Substitutions in a minibinder against a Clostridium LuxR family transcriptional regulator

Target sequence: MDGTSKKQIIKEYKQREIEMGIIRIYNTITGYCFVDISNNLYKPFEGIKFQLELGRFKSKQLQKDWNIYGQEPFKFDVVEKLKIDEDATNKQDKDDLEELLQLWISSQGENLKLYD

Starting binder sequence: SMKQKIGKKIIKELIKDFEEEALEFAKEALERKARGEKVSKEDFKNVLQDVAYIFLVEIKKVLKKAGIEELLMSYTEQLNEIVERVAALV

This is the structural model for those sequences.
């Protein structure tokens, strides 16, 4: 089978329009969620899933639950998007994303359960 | 055993294809760096991990067909070894 077509399609998808925002991974069994900034909302969960499969994801509590429950009970979504400013530096984008993350967390109330 | 052998050969080719793609991404990143563009090693590694997962999904399908799903972690680690080695070039 010719794998070249798959490689070209993957390359083109990685070069498509980039959006930024806040991602969430929600454990439907425990109610815990992982939230983080992302500077690339085009398929933003694949690398995270790779790290989880490798056993080396940065949230050790999420990693433990992933090992116990597998992927099925987790929901993956984008909870906020940031309007792209093409004149902004990478640092400015990161600072804006961090602020957006804190605003989102504040908006969720005291019942929010966050992975570390 | 023949199914297992064929499956392992297919996975070996998938891993080779992933490494070739990773090296092409690194070549492109190094060319941008040579032009004076700032290239984030972290962002580059994130791209490789995204692509690695796409290949891992295909590897899982082959492992299931060949009845050797127990080898999943070993092949996942091989993909990660490539990610780390190629990211170090950038």
């Amino acid at each position: 089978m010719d794998g070249t077509s798959k490689k070209q399609i993957i390359k083109e998808y990685k070069q498509r329009e980039i959006e930024m925002g806040i991602i969430r991974i929600y454990n439907t069994i425990t109610g815990y969620c992982f939230v983080d900034i992302s500077n690339n909302l085009y398929k933003p969960f694949e690398g995270i899933k790779f790290q989880l499969e490798l056993g080396r994801f940065k949230s050790k509590q999420l990693q433990k639950d992933w090992n116990i429950y597998g992927q099925e009970p987790f929901k993956f979504d984008v909870v906020e998007k940031l309007k792209i400013d093409e004149d902004a530096t990478n640092k400015q984008d990161k600072d804006d994303l961090e602020e957006l993350l804190q605003l989102w967390i504040s908006s969720q109330g005291e019942n929010l359960k966050l992975y570390d | 055993s023949m199914k297992q052998k064929i499956g392992k050969k297919i996975i070996k080719e998938l891993i080779k294809d992933f490494e070739e793609e990773a090296l092409e991404f690194a070549k492109e990143a190094l060319e941008r760096k040579a032009r004076g563009e700032k290239v984030s090693k972290e962002d580059f590694k994130n791209v490789l991990q995204d692509v690695a997962y796409i290949f891992l999904v295909e590897i899982k399908k082959v492992l299931k067909k060949a009845g050797i799903e127990e080898l999943l972690m070993s092949y996942t680690e091989q993909l990660n070894e490539i990610v780390e080695r190629v990211a170090a070039l950038v």

The site on the regulator centred on a helical stretch from Glu46 to Leu54, where Phe50 and Leu54 offered nonpolar surface among charged neighbours. The 90-residue binder covered it with helices 2 and 3, and also reached target Ile10 and Lys11. None of these binders was made or assayed, and every structure and binding effect is a prediction. Each trial altered the incumbent, the best design so far, and was judged against it.

1. With p.Asp17Trp + p.Asp43Thr, computed binding went down. In binder helix 1, Asp17 had lacked a stable partner, whereas tryptophan lay against target Gly3, Lys6 and Lys7. In helix 2, Thr43 turned a marginal contact with target Asn39 into a hydrogen bond. These gains, and others elsewhere, left the decline unexplained.

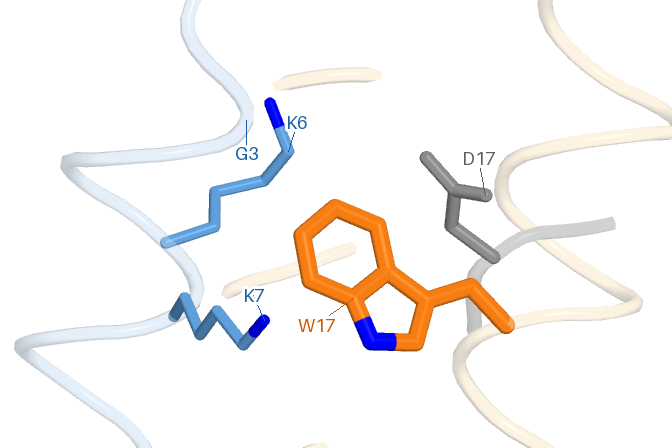
Binder p.Asp17Trp beside target Gly3, Lys6 and Lys7, with the old side chain gray, the new one orange and target residues blue. Only one of the repeated predictions is pictured each time, with dashes for its possible hydrogen bonds; the text counts only contacts that most of the models share.

2. The pair p.Val47Gly + p.Glu77Asp lowered computed binding. Binder position 47, in helix 2, had no persistent contact before or after, and position 77, in helix 3, still only grazed target Leu54. The cost may have been internal, since glycine and aspartate both support helices poorly.

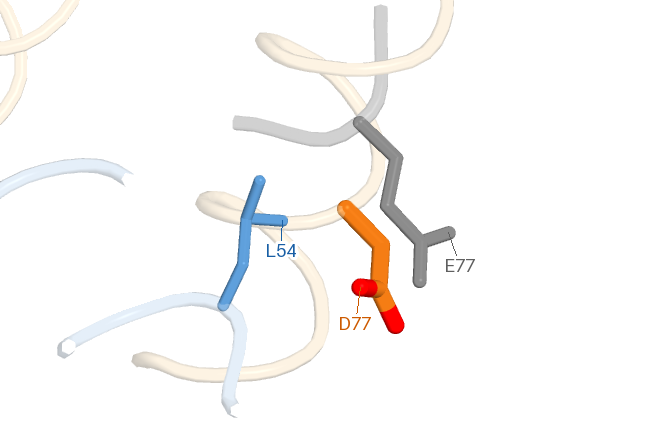
Binder p.Glu77Asp near target Leu54.

3. After p.Ile54Tyr + p.Lys60Leu, computed binding fell. In binder helix 2, Tyr54 hydrogen-bonded to target Lys43 and met Glu46, where isoleucine had made no lasting contact. Leu60, however, gave up the salt bridge to target Glu53, and the binder shifted. Either the lost charge pair or the bulky ring could have been responsible.

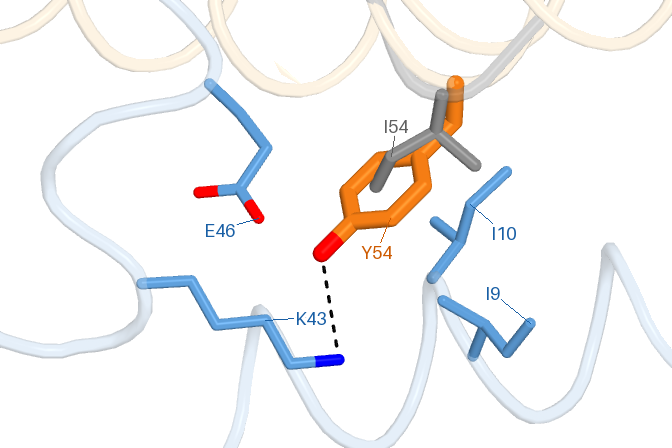
Binder p.Ile54Tyr with target Ile9, Ile10, Lys43 and Glu46.

4. Introducing p.Glu21Gly + p.Glu58Pro sent computed binding down. Binder position 21 traded a faint contact with target Lys7 for one with Ile10, and the previously unengaged position 58 met target Met1. Glycine loosens helices and proline interrupts their backbone hydrogen bonding, so helices 1 and 2 may both have suffered.

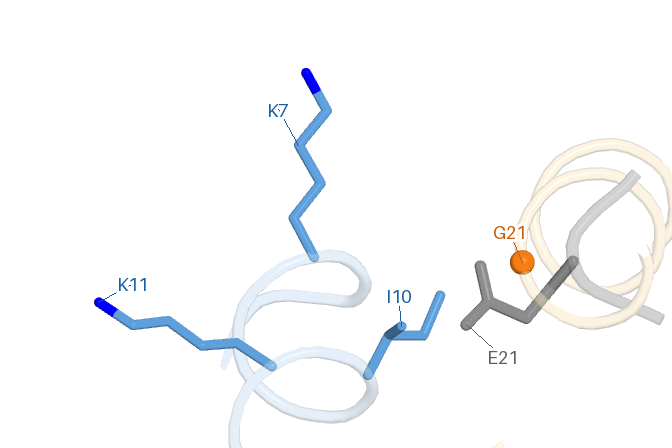
Binder p.Glu21Gly near target Lys7, Ile10 and Lys11.

5. With p.Glu58Asp + p.Glu77Thr, computed binding stayed about level. Binder Asp58 formed a salt bridge to target Lys6 that the longer glutamate had not, while position 77 remained at the fringe of target Leu54. Exposed ion pairs compete with water, which may explain the lack of benefit. Neither substitution was kept.

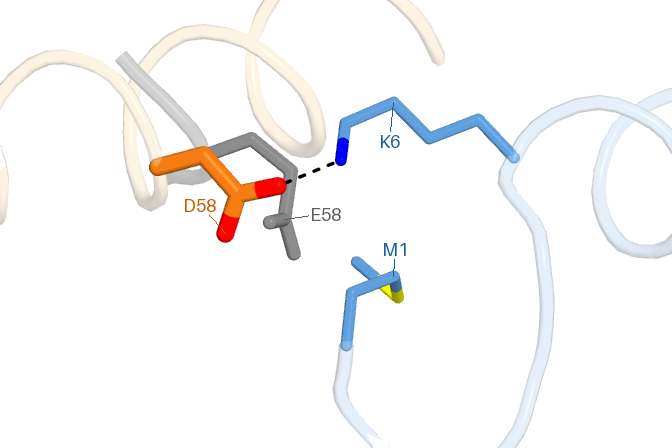
Binder p.Glu58Asp with target Met1 and Lys6.

6. The combination p.Glu24Asp + p.Asn80Met drove computed binding sharply down, and the complex could not be modelled reliably. Binder Glu24, in helix 1, had made no sustained contact, but Asn80, in helix 3, had rested against target Phe50 and Leu54. A longer methionine crowding that patch seemed the likelier cause, although it was not tried alone.

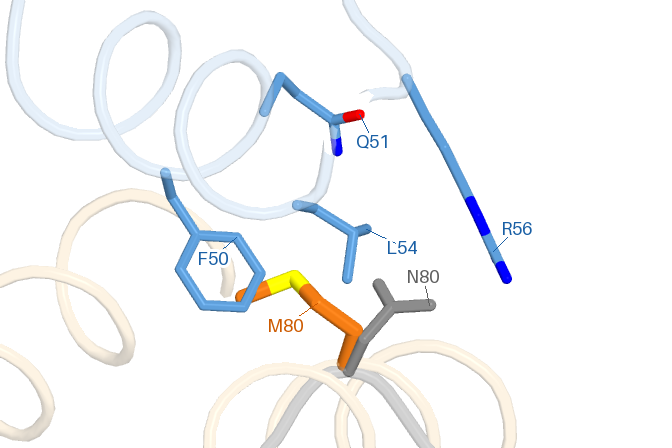
Binder p.Asn80Met, superimposed on the incumbent's pose, with target Phe50, Gln51, Leu54 and Arg56.

7. Following p.Thr76His + p.Glu77Asn, computed binding declined. In binder helix 3, His76 retained threonine's contacts with target Phe50, Glu53 and Leu54 and added a hydrogen bond to the Phe50 backbone; position 77 still skimmed Leu54. The binder moved, gaining contacts elsewhere but parting its Leu56 from target Glu53. The larger ring may have disturbed a close fit.

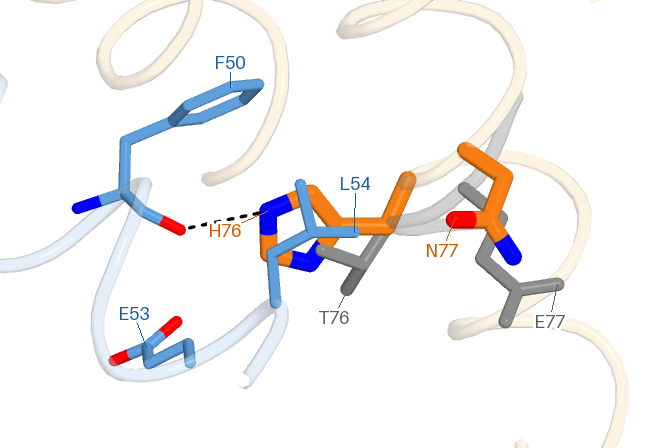
Binder p.Thr76His + p.Glu77Asn beside target Phe50, Glu53 and Leu54.

8. With p.Glu28Asp + p.Asp50Ser, computed binding went up. The binder repositioned, and its Asp28, in helix 1, formed a salt bridge to target Lys14 that glutamate had lacked. In helix 2, Ser50 gave up contact with target Glu46, kept the hydrogen bond to the Gly47 backbone and added another to that of Lys43. Removing a negative charge beside Glu46 plausibly helped, as could the new ion pair. This variant became the incumbent.

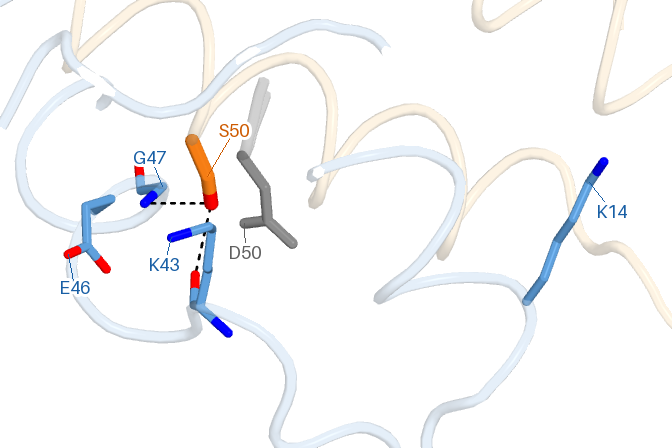
Binder p.Asp50Ser with target Lys14, Lys43, Glu46 and Gly47.

9. The pair p.Phe25Tyr + p.Glu58Arg left computed binding essentially unchanged. In binder helix 1, Tyr25 preserved the ring's contact with target Ile10 and reached Lys14. Arg58 removed a like-charge approach to target Asp2 but only brushed Ile9. Binder Ser50 lost its bond to the target Lys43 backbone, perhaps offsetting any gain. The incumbent stood.

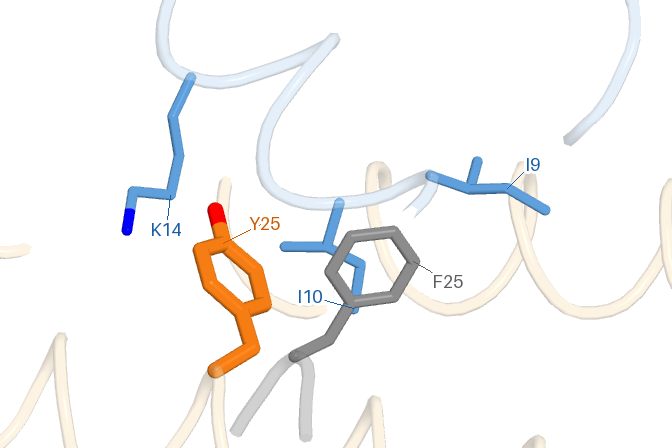
Binder p.Phe25Tyr near target Ile9, Ile10 and Lys14.

10. After p.Gln49Leu + p.Ser50Gly, computed binding rose. In binder helix 2, Gln49 had touched target Phe50 and hydrogen-bonded to Gln51; leucine instead lay across Gly47, Phe50 and Gln51. Binder Gly50 surrendered serine's hydrogen bonds, and Asp28 lost its salt bridge, while binder Leu14, Glu21 and Lys38 gained contacts. Nonpolar packing beside a minimal residue may have suited this surface better than the polar links. Both substitutions were carried forward.

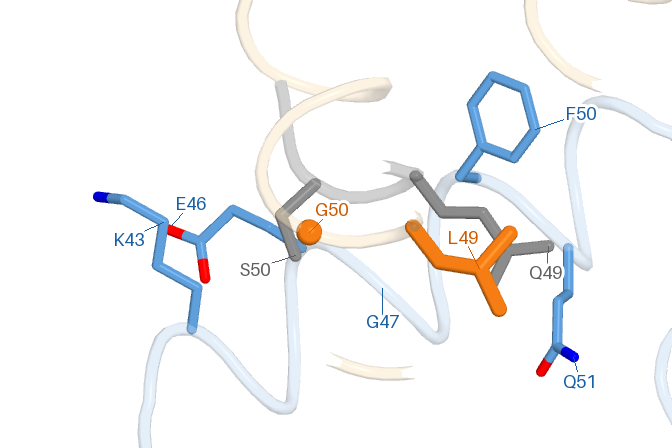
Binder p.Gln49Leu + p.Ser50Gly with target Lys43, Glu46, Gly47, Phe50 and Gln51.

11. Introducing p.Asp28Glu + p.Ala52Lys brought computed binding down steeply and left no trustworthy model of the complex. Binder Asp28 had touched target Lys14, and binder Ala52, in helix 2, had sat against target Phe50. Because the starting design had tolerated Glu28, suspicion fell on the long, charged lysine replacing a methyl group beside that ring.

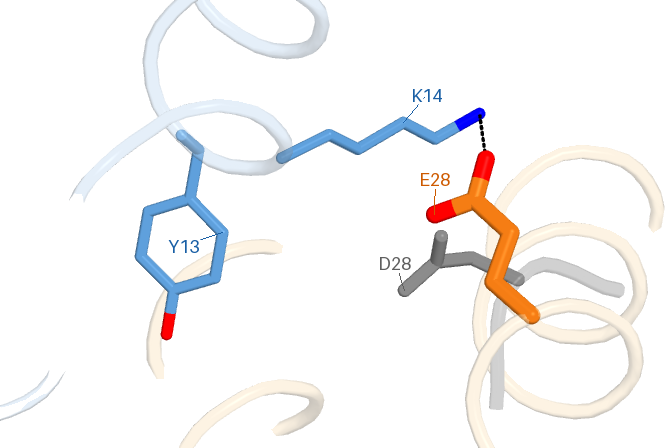
Binder p.Asp28Glu with target Tyr13 and Lys14.

12. With p.Met73Arg + p.Glu77Val, computed binding dropped. In binder helix 3, Arg73 hydrogen-bonded to the backbone of target Leu54, a residue methionine had scarcely reached. Binder Glu77, however, had by now settled against Leu54 and paired with target Arg56; valine lost the salt bridge and most of the packing. Together with lost contacts at target Met1 and Tyr42, this probably outweighed the new bond.

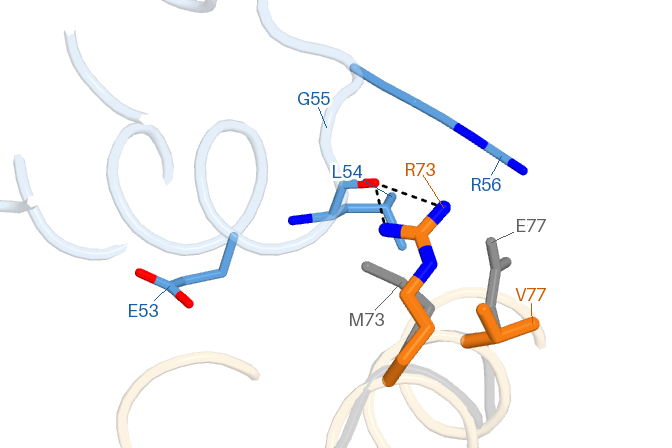
Binder p.Met73Arg + p.Glu77Val beside target Glu53, Leu54, Gly55 and Arg56.

13. The substitutions p.Phe25Leu + p.Met73Val reduced computed binding. Binder Phe25 had spanned target Ile9, Ile10 and Tyr13, whereas leucine missed Ile9. Binder Val73 lost methionine's light touch on target Glu53 and Leu54. Both smaller side chains apparently covered less of the target, though their effects could not be separated.

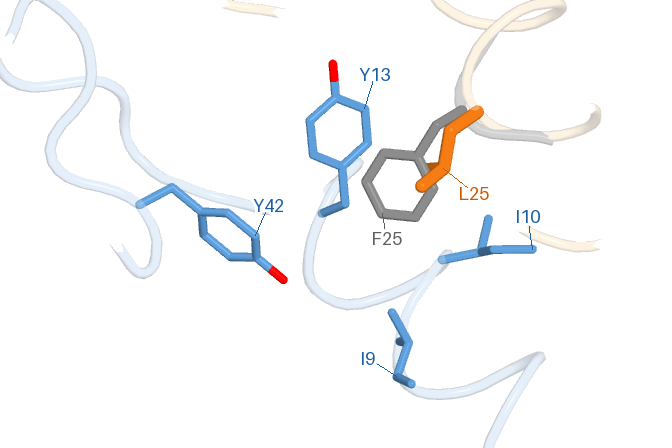
Binder p.Phe25Leu with target Ile9, Ile10, Tyr13 and Tyr42.

14. Following p.Glu21Val + p.Arg32His, computed binding went up. In binder helix 1, Glu21 had contacted target Ile9 and Ile10, hydrogen-bonding to the latter's backbone; valine nestled against Lys6 and Ile10. His32 made no stable contact, losing arginine's hydrogen bond to target Tyr13 but also its proximity to the like-charged Arg16. Nonpolar packing, reduced repulsion or both may have contributed. The pair entered the incumbent.

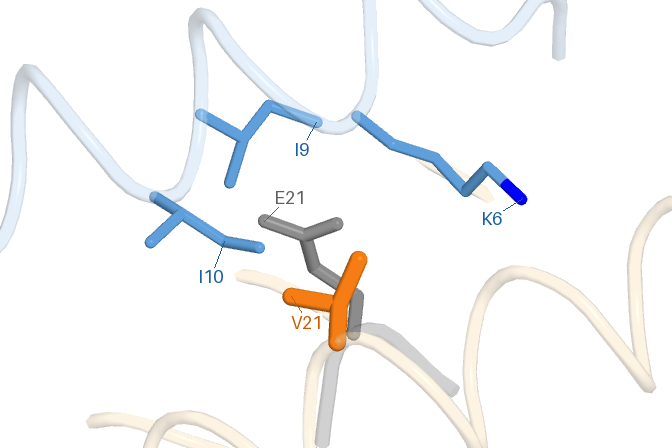
Binder p.Glu21Val near target Lys6, Ile9 and Ile10.

15. After p.Asp17Ile + p.Val47Ile, computed binding held roughly steady. Binder Ile17 still touched target Lys6 but could not keep the salt bridge. Binder Ile47 added target Asn40 to valine's contacts with Tyr13 and Tyr42. Gains and losses here and nearby seemed to cancel, and the variant was set aside.

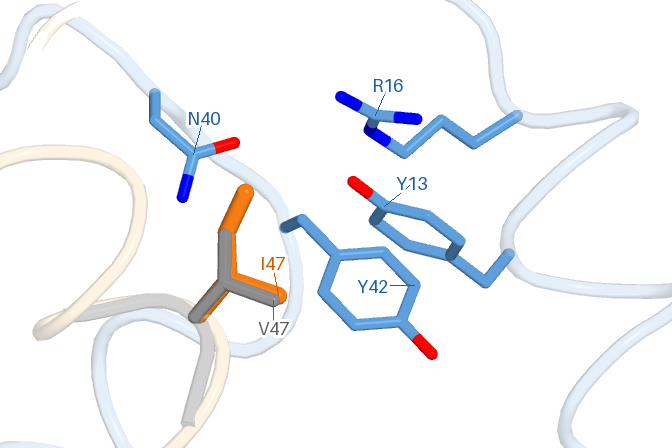
Binder p.Val47Ile with target Tyr13, Arg16, Asn40 and Tyr42.

16. The pair p.Phe25Met + p.Phe44Ile made little difference to computed binding. Binder Phe25 had contacted target Ile9, Ile10, Tyr13 and Tyr42, of which methionine retained only Tyr13. Position 44, in helix 2, stayed at the edge of Tyr13. The contacts did not explain why thinner packing was tolerated, and the incumbent remained.

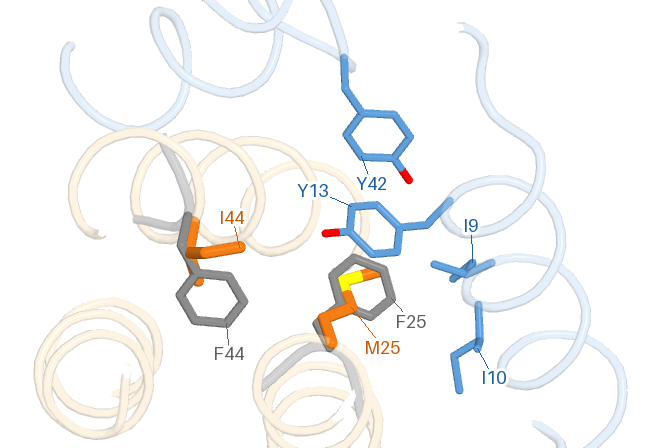
Binder p.Phe25Met + p.Phe44Ile beside target Ile9, Ile10, Tyr13 and Tyr42.

The best design overall came from trial 14, with computed binding far above that of the start and a confidently predicted interface. It carried p.Glu21Val + p.Glu28Asp + p.Arg32His + p.Gln49Leu + p.Asp50Gly.

Final binder sequence: SMKQKIGKKIIKELIKDFEEVALEFAKDALEHKARGEKVSKEDFKNVLLGVAYIFLVEIKKVLKKAGIEELLMSYTEQLNEIVERVAALV

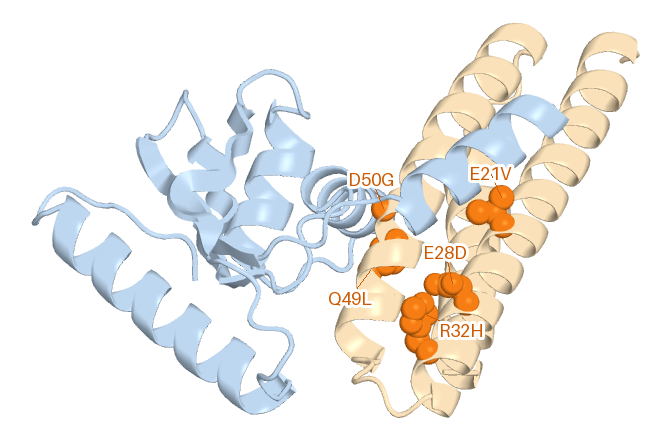
The final complex, with the target pale blue, the binder pale orange and side chains that differ from the start as orange spheres.

The predictions favored a close, uncharged fit around target Phe50 and Leu54, supplied by binder Leu49, Ala52, Tyr53, Leu56, Thr76, Leu79 and Asn80, with a very small neutral residue at position 50. Nonpolar binder side chains at 21, 25, 47 and 51 covered a second patch formed by target Ile9, Ile10, Tyr13 and Tyr42. Complementary charges lined the rim: binder Lys60 with target Glu53, binder Glu77 with target Arg56, binder Lys38 with target Asp93, and binder Asp17 and Glu20 with target Lys6.

Since substitutions came in pairs, what to avoid remained an inference. The predictions argued most strongly against long side chains at binder positions 52 and 80, and also against a bulkier residue at 76, proline within helix 2, and like charges facing target Glu46 or Arg16. An added hydrogen bond or salt bridge was no assurance that computed binding would go up.